Our target is the cyclic-phosphate processing Receiver domain-containing protein from Mycobacteriales.

Target sequence: MAPDVVGNRLKFSGRSAPVPVLSPPMKLFVDDLRDPPDTTWTVVRTSAEALEILRSGVLVTDLSLDHDLGGDDTSRPVVLYLAEYGGWPAIVRVHSANPVGIEWLTGMVERYGPGVSR

Starting binder, a nanobody: QVQLVESGGGLVQPGGSLRLSCAASGFTISSYDLAWFRQAPGKEREGVSWLLWNGNFTTYVDSVKDRFTISRHNANNTVYLQMNMLKPEDTAIYYCAATKTNIIRLSADKYDYWGQGTQVTVSS

The predicted pose of the binder on its target:
């Protein structure tokens, strides 16, 4: 008998996985310094962390993007990933103060994604 | 009244396995971000694995990926760490921790609740 893993997905070897236990949807806030407006958001501080979540198969319903993430890091790889592979969150926001970054992110989300929400 | 109690530590040979348990009382773990930390002698406490309640997302420090698995059993109010292919460098006191921040790979200083730890020793 498989372990009782409520709220967690178990990996199974071989054929296609059984229907997983439903996970709560995620609101994802990408910002290296600032905190989100409330505690319903999950916070990532780097593009690599954001990609880890997006590649995991977790359902992300809301994505809010800062552009500059410290050092040489930006959120551009996140948007490039979504443009290539799809799976866009239904709601995408840009909360950056960098006007060049805003323009780049917004252009990509409008062209390839659901458009930027207010 | 909030309490976290770790168990399942012990002495094991390299390549062996252990399962750590962390039983929680005084709160419901399914609405908390959960983590395992470890501290080797003379070193700072480091994060090992995290389980966010949002999305039930799990992640690991690189050195334990594909060897360790965090899981949660809500009916028992317990979080587990399955440790396989153990190495001498995994020797440490292991602690479970809980908080409500929704921050991935959260550092130790941000956790509200801690267990007292369980010793894991990997030696030939």
């Amino acid at each position: 008998m498989a372990p009782d893993v409520v709220g967690n997905r178990l990996k199974f070897s071989g054929r296609s996985a059984p229907v997983p236990v439903l996970s709560p949807p995620m609101k994802l806030f990408v910002d290296d310094l600032r905190d989100p407006p409330d505690t319903t958001w999950t916070v990532v501080r780097t593009s690599a962390e954001a990609l880890e979540i997006l590649r995991s198969g977790v359902l992300v319903t809301d994505l809010s993007l800062d552009h500059d993430l410290g050092g040489d890091d930006t959120s551009r790889p996140v948007v490039l990933y979504l443009a290539e592979y799809g799976g866009w969150p239904a709601i995408v926001r840009v909360h950056s103060a960098n006007p060049v970054g805003i323009e780049w992110l917004t252009g990509m989300v409008e062209r390839y994604g659901p458009g930027v929400s207010r | 009244q909030v309490q976290l109690v770790e168990s399942g530590g012990g002495l094991v040979q390299p390549g062996g396995s252990l399962r750590l348990s962390c039983a929680a009382s005084g709160f419901t773990i399914s609405s908390y971000d959960l983590a395992w930390f470890r501290q080797a002698p003379g070193k700072e406490r480091e994060g090992v694995s995290w389980l966010l309640w949002n999305g039930n997302f799990t992640t690991y420090v690189d050195s334990v990926k594909d060897r360790f698995t965090i899981s949660r059993h809500n009916a028992n109010n317990t979080v587990y760490l399955q440790m396989n292919m153990l190495k001498p460098e995994d020797t440490a006191i292991y602690y479970c921790a809980a908080t409500k921040t929704n921050i991935i790979r959260l550092s130790a200083d941000k956790y509200d609740y801690w267990g007292q730890g369980t010793q894991v020793t990997v030696s030939s």

No laboratory measurements stand behind what follows: the structures and the binding effects alike are computed predictions. Residue numbers simply count along each chain.

The first design has two changes in the binder's CDR2 loop: proline in place of Trp53 and alanine in place of Asn54. Together they are predicted to boost binding, so this becomes the current lead. Trp53 only grazes the target's Pro24, and the proline does no more. Asn54 uses its side chain to hydrogen-bond the target's Thr42 and the backbone of Thr40. Alanine gives up both bonds and rests against the target's Met26 instead. The binder also shifts, bringing its Asn56 against the target's Ser23. A small nonpolar side chain plausibly suits Met26, but the two changes come together and can't be credited separately.

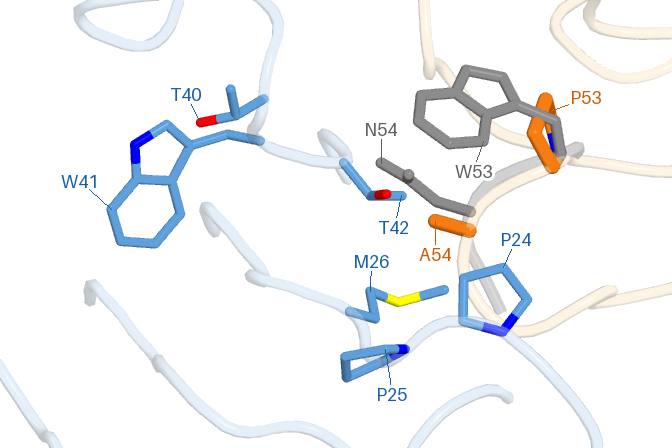
Proline in place of Trp53 and alanine in place of Asn54, near the target's Pro24, Met26, Thr40 and Thr42, with the old side chains gray, the new ones orange and the target's residues blue. These views use one predicted model apiece and draw its polar contacts as dashes; a bond that most other predictions lack is treated as absent in the text.

Next, arginine in place of Thr59 in CDR2, with serine in place of Asn102 in CDR3. This pair is predicted to diminish binding, and by a large margin, so the current lead stays. In the lead, Thr59 hydrogen-bonds the target's Glu52. Asn102 reaches the backbone of the target's Thr39 with its side chain, while its own backbone pairs with that of Val43. The model gives no trustworthy placement for the new side chains, so we can't say what replaces those bonds. Serine is shorter than asparagine and may not reach as far, but the arginine could equally be at fault.

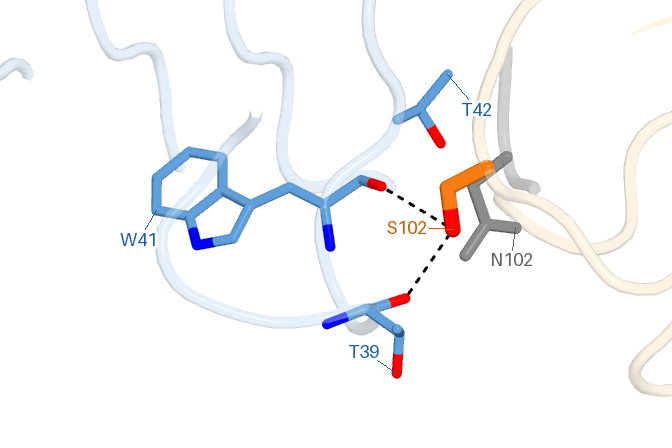
Serine in place of Asn102, near the target's Thr39, Trp41 and Thr42.

The next design makes a single change, in CDR1: asparagine in place of Asp33. It is predicted to boost binding, and we carry it forward as the current lead. Neither the old residue nor the new one has a steady contact with the target, so the contacts don't explain the gain. What does change is charge: a negative side chain becomes a neutral one. With the target's Glu49 and Glu52 at this interface, less negative charge on the binder may help from a distance, though that is only an inference.

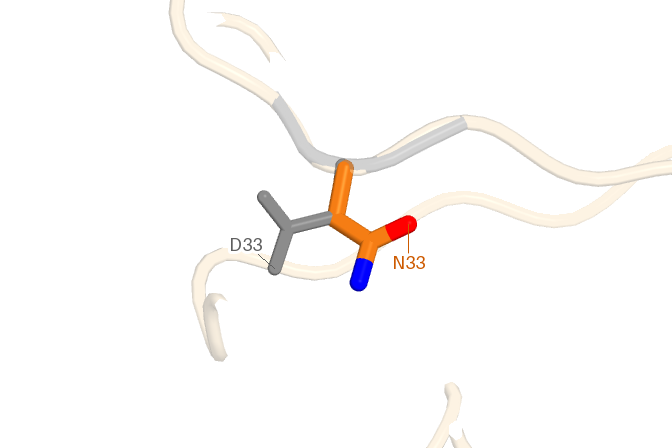
Asparagine in place of Asp33, with the old binder laid onto the new pose and no target residue close enough to be drawn.

Now aspartate in place of Gly55 in CDR2, and threonine in place of Ile103 in CDR3. The prediction is a large loss: the pair is predicted to diminish binding severely, and the current lead stays. Asp55 keeps the backbone-to-backbone hydrogen bond that Gly55 makes with the target's Pro24, and it also lies against Val58. Ile103 sits against the target's Val43, whereas Thr103 merely brushes Val43 and Arg45. A likely factor is polarity, since both changes put a more polar side chain beside a valine, but the design doesn't tell us which one matters more.

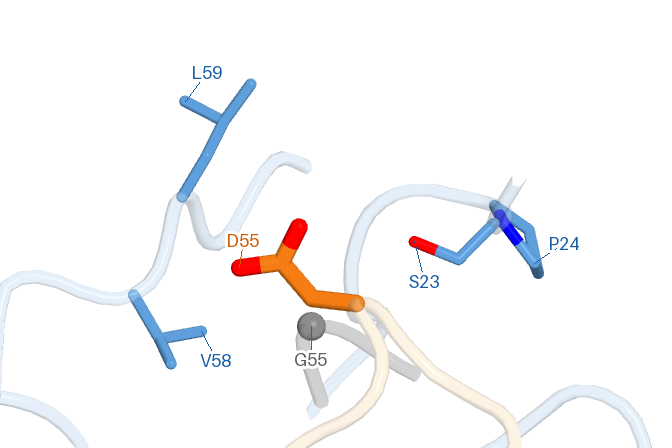
Aspartate in place of Gly55, near the target's Ser23, Pro24, Val58 and Leu59.

Here the changes are tyrosine in place of Phe57 in CDR2 and phenylalanine in place of Arg105 in CDR3. Binding is predicted to diminish, plainly though not drastically, and the current lead stays. Phe57 lies against the target's Glu52, Ile53, Ser56 and Val58. Tyr57 keeps Ile53 and Ser56, gains Met26, and loses the other two. Arg105 forms a salt bridge with Glu52, while Phe105 just skims Glu49. The pose moves as well, and Thr59 loses its hydrogen bond to Glu52. The simplest reading is that an uncharged phenylalanine can't replace the salt bridge, though the tyrosine may share the blame.

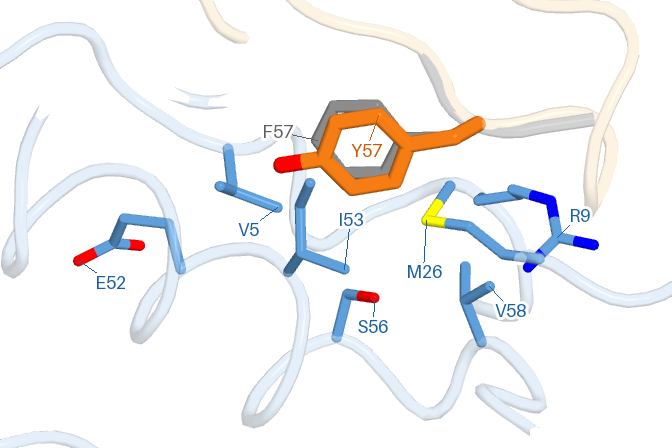
Tyrosine in place of Phe57, near the target's Met26, Glu52, Ile53, Ser56 and Val58, with the old binder laid onto the new pose.

Next comes one change on its own: leucine in place of Gly55. It is predicted to diminish binding by a large margin, so the current lead stays. Gly55 has no side chain to offer, and its contribution is the backbone pairing with the target's Pro24. With leucine there, the model can't settle on a dependable pose. The loss belongs to this one change, but without a pose to inspect, the contacts can't tell us why.

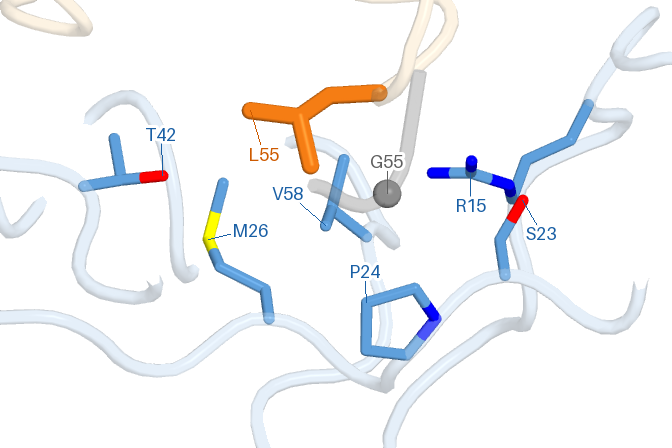
Leucine in place of Gly55, near the target's Ser23, Pro24, Met26 and Val58.

The next design puts isoleucine in place of Pro53 in CDR2 and phenylalanine in place of Ile104 in CDR3. This combination is predicted to boost binding, and it becomes the current lead. The binder's Ile53 now rests against the target's Pro24, which Pro53 only grazes. Phe104 keeps the backbone pairing with the target's Val43 and the contacts with Val44, Glu49 and the target's own Ile53, and adds Glu52. Nearby, the side chain of Asn102 now bonds with Thr42 and the backbone of Trp41, while Phe57 lets go of Glu52. Greater nonpolar contact is a reasonable explanation, shared between the two changes.

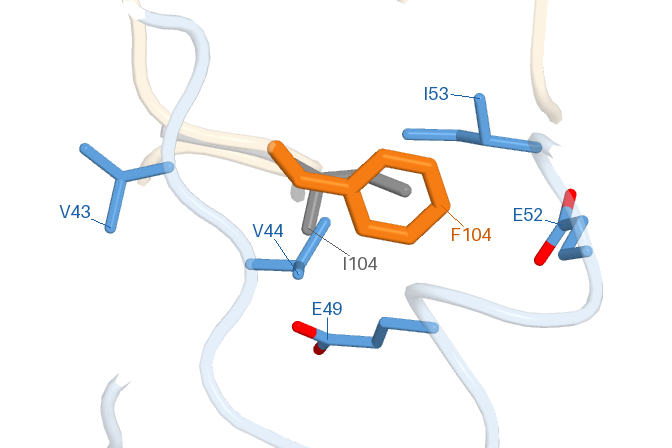
Phenylalanine in place of Ile104, near the target's Val43, Val44, Glu49, Glu52 and Ile53.

Now glycine in place of Ser30 in CDR1, with leucine in place of Phe57. Binding is predicted to stay about the same, so the design is not carried forward and the current lead stays. Residue 30 has no steady contact with the target in either form. In this lead Phe57 touches the target's Met26, Ile53, Ser56 and Val58, and Leu57 keeps all of these except Ser56. Leucine, also nonpolar, seems able to do much of the same work.

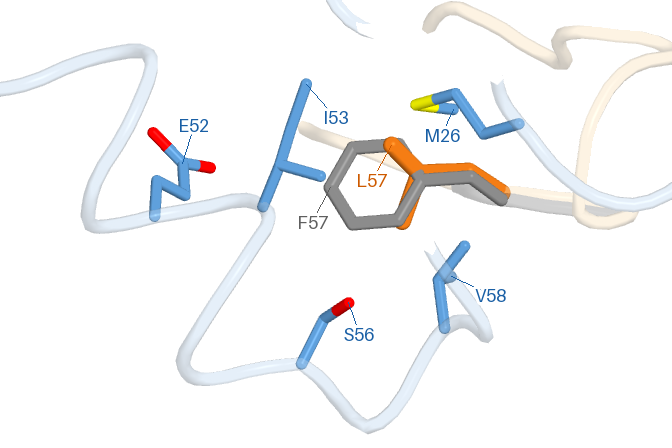
Leucine in place of Phe57, near the target's Met26, Ile53, Ser56 and Val58.

Next, glutamine in place of Gly55 and leucine in place of Phe104. The two together are predicted to boost binding, and this design is the new current lead. Gly55's backbone pairing with the target's Pro24 gives way to a side-chain hydrogen bond from Gln55 to Pro24's backbone, plus contacts with Ser23, Met26 and Val58. Leu104 keeps the Val43 pairing and its contacts with Val44, Glu49 and Ile53, but drops Glu52. The pose shifts: Phe57 regains Glu52 and leaves Met26, Arg105 now also lies against Glu49, and the binder's Ile53 and Ala54 lose their contacts. A side chain both long and polar may suit the mixed surface around Pro24, though the leucine arrives with it.

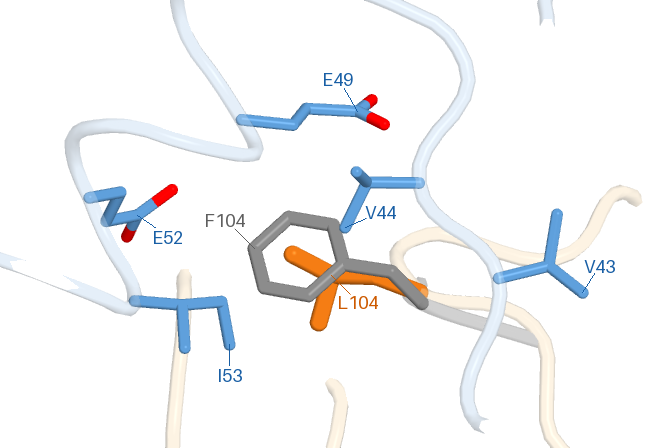
Leucine in place of Phe104, near the target's Val43, Val44, Glu49, Glu52 and Ile53.

Two CDR2 changes follow: methionine in place of Phe57 and arginine in place of Thr59. They are predicted to diminish binding by a wide margin, and the current lead stays. What is at stake is Phe57's contact with the target's Glu52, Ile53, Ser56 and Val58, and Thr59's hydrogen bond to Glu52. No reliable pose emerges for the new pair, so the contacts leave the cause open. Methionine gives up the aromatic ring, and that may or may not matter here.

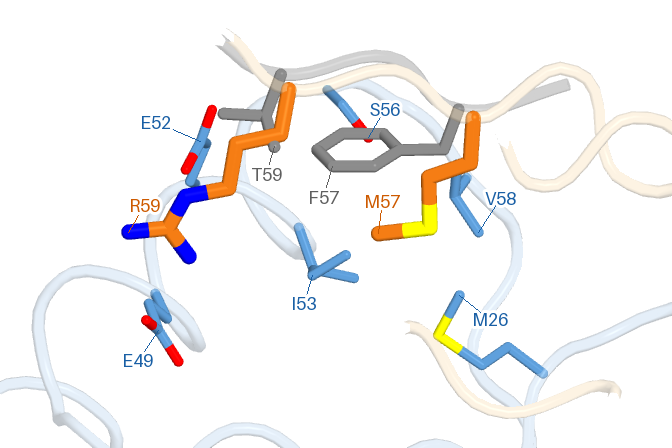
Methionine in place of Phe57 and arginine in place of Thr59, near the target's Glu49, Glu52, Ile53, Ser56 and Val58, with the variant laid onto the earlier design's pose.

Next, phenylalanine in place of Ile103 and phenylalanine in place of Leu104, side by side in CDR3. Binding is predicted to diminish, by a plain margin, and the current lead stays. Curiously, most contacts survive or grow. Phe103 keeps the target's Val43 and adds Arg45, and Phe104 adds Glu52. As the pose shifts, the binder's Ile53 and Ala54 return to Pro24 and Met26, and Gln55 gains a backbone pairing with Pro24. Only Arg105's contact with Glu49 goes. That listing doesn't account for the loss.

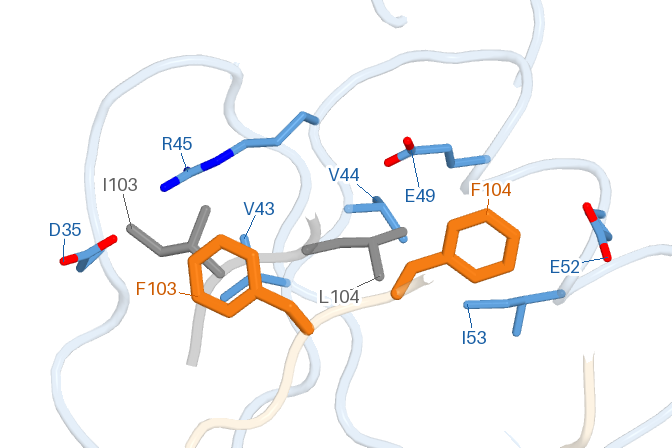
Phenylalanine in place of both Ile103 and Leu104, near the target's Val43, Val44, Arg45, Glu49, Glu52 and Ile53.

Now methionine in place of Gln55, and valine in place of Thr59. The pair is predicted to diminish binding, and heavily, so the current lead stays. Gln55 bonds to the backbone of the target's Pro24, and Thr59 bonds to Glu52. The new pose can't be trusted in detail, but neither methionine nor valine has a side chain suited to replacing those hydrogen bonds. That is a plausible reason, with the share of each change unknown.

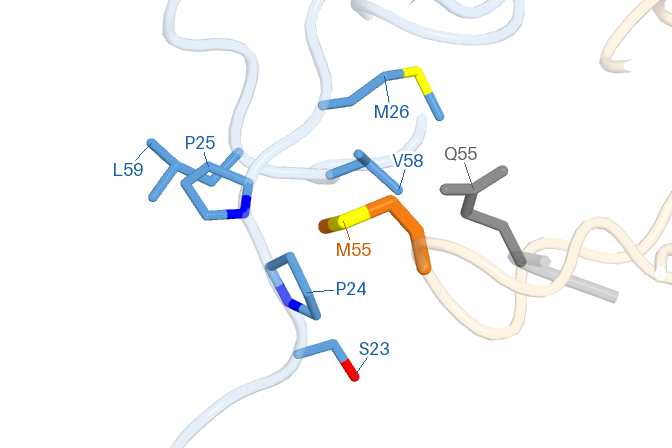
Methionine in place of Gln55, near the target's Ser23, Pro24, Met26 and Val58.

The next design carries phenylalanine in place of Ile103 and glutamate in place of Arg105. It is predicted to diminish binding by a large margin, and the current lead stays. Arg105 holds a salt bridge with the target's Glu52 and lies against Glu49. No firm pose comes back for the replacement, but a negative side chain near two glutamates should meet repulsion where there was attraction. Phe103 may add to the damage.

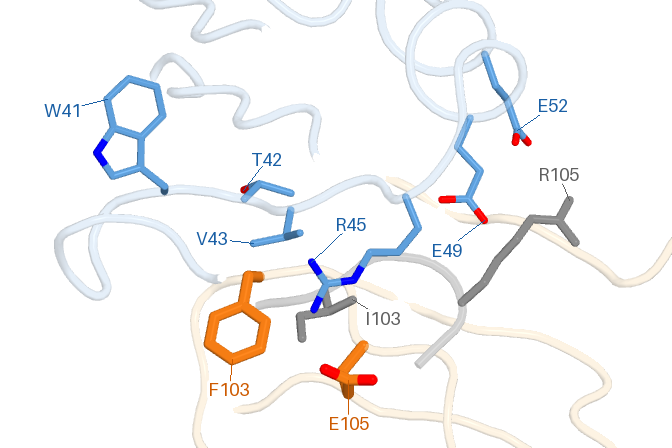
Phenylalanine in place of Ile103 and glutamate in place of Arg105, near the target's Val43, Arg45, Glu49 and Glu52, with the variant laid onto the earlier design's pose.

Here we have phenylalanine in place of Gln55 and tryptophan in place of Ile103. Again the two are predicted to diminish binding greatly, and the current lead stays. Phe55 touches the target's Pro24, Met26 and Val58, but loses Ser23 and the hydrogen bond to Pro24's backbone. Trp103 keeps Val43 and adds Arg45. Phenylalanine's nonpolar side chain can't replace that bond, which may be part of the story, and the tryptophan's share stays unresolved.

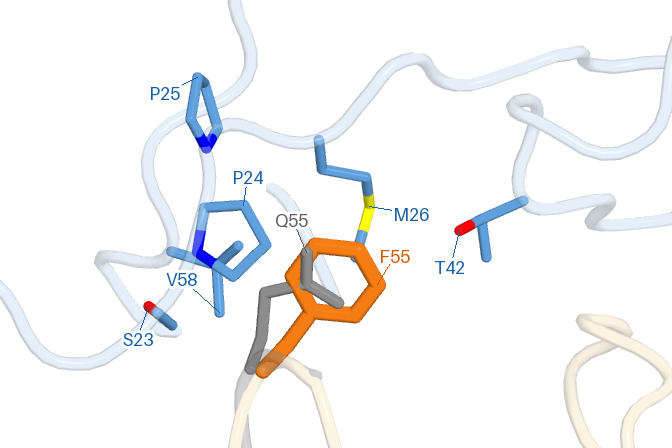
Phenylalanine in place of Gln55, near the target's Ser23, Pro24, Met26 and Val58.

Next, serine in place of Gln55 and tyrosine in place of Phe57. This pair too is predicted to diminish binding by a large margin, leaving the current lead in place. Ser55 scarcely meets the target's Ser23, Pro24 and Met26. Tyr57 gains Met26 and a hydrogen bond to Glu52, keeps Ile53 and Ser56, and loses Val58. Serine is polar like glutamine but much shorter, so lost reach is a fair guess.

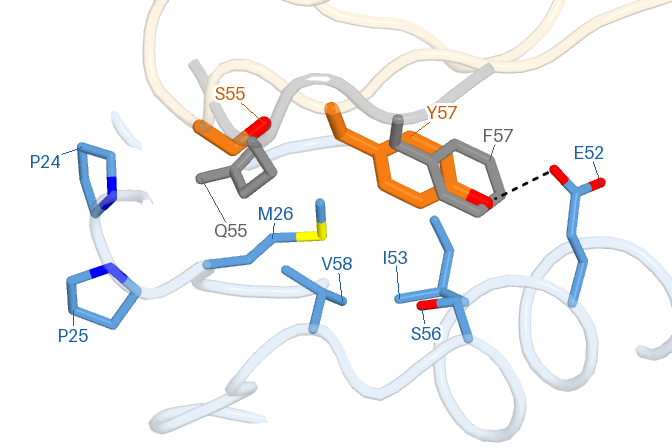
Serine in place of Gln55 and tyrosine in place of Phe57, near the target's Pro24, Met26, Glu52, Ile53, Ser56 and Val58.

Then tryptophan in place of Phe57 and tyrosine in place of Arg105. Binding is predicted to diminish severely, and the current lead stays. Phe57's contacts and Arg105's salt bridge with the target's Glu52 are both put at risk, and the model finds no dependable pose. Tyrosine carries no positive charge to answer the glutamates, which probably hurts, but the larger ring system at 57 can't be cleared.

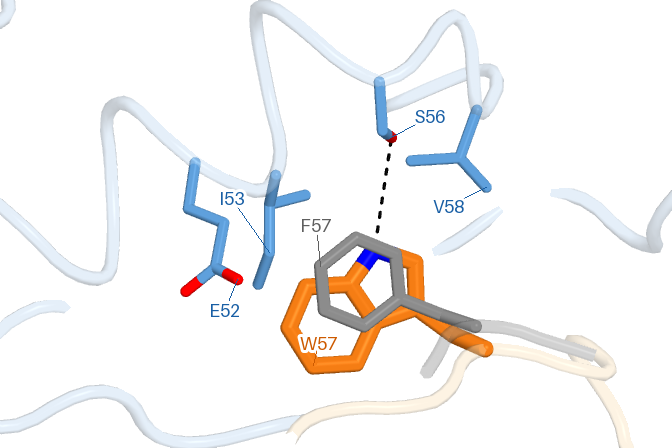
Tryptophan in place of Phe57, near the target's Glu52, Ile53, Ser56 and Val58.

So the best design overall is the one that brought in Gln55 and Leu104, on top of Asn33, Ile53 and Ala54. Against the starting binder, it is predicted to boost binding by a large margin.

Best design: QVQLVESGGGLVQPGGSLRLSCAASGFTISSYNLAWFRQAPGKEREGVSWLLIAQNFTTYVDSVKDRFTISRHNANNTVYLQMNMLKPEDTAIYYCAATKTNILRLSADKYDYWGQGTQVTVSS

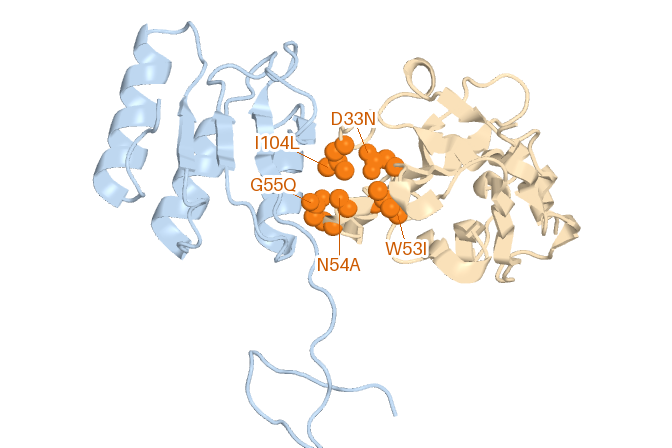
The whole final complex, with the target pale blue, the binder pale orange, and the side chains that differ from the start shown as orange spheres.

What, then, does this target want from a binder? The predictions favor an interface carried by CDR2 and CDR3. At 55, they favor glutamine, long and polar, reaching the target's Pro24. Glycine serves in earlier leads, leucine alone is costly, and aspartate, methionine, phenylalanine and serine all appear in losing pairs. At 57, a nonpolar side chain suits the patch around the target's Ile53. Phenylalanine is the safe choice and leucine looks comparable, while tyrosine, methionine and tryptophan appear only in losing pairs.

Threonine at 59 and asparagine at 102 are best kept for their hydrogen bonds, although every test there came with a second change. At 103, isoleucine against the target's Val43 is favored over threonine, phenylalanine or tryptophan, with the same caveat. Position 104 is more forgiving: isoleucine, phenylalanine and leucine all feature in leads, so it mainly asks for a nonpolar side chain. At 105, keep the positive charge of arginine facing Glu49 and Glu52, and avoid glutamate above all on charge grounds. Finally, a position without contacts can still count, as asparagine at 33 suggests.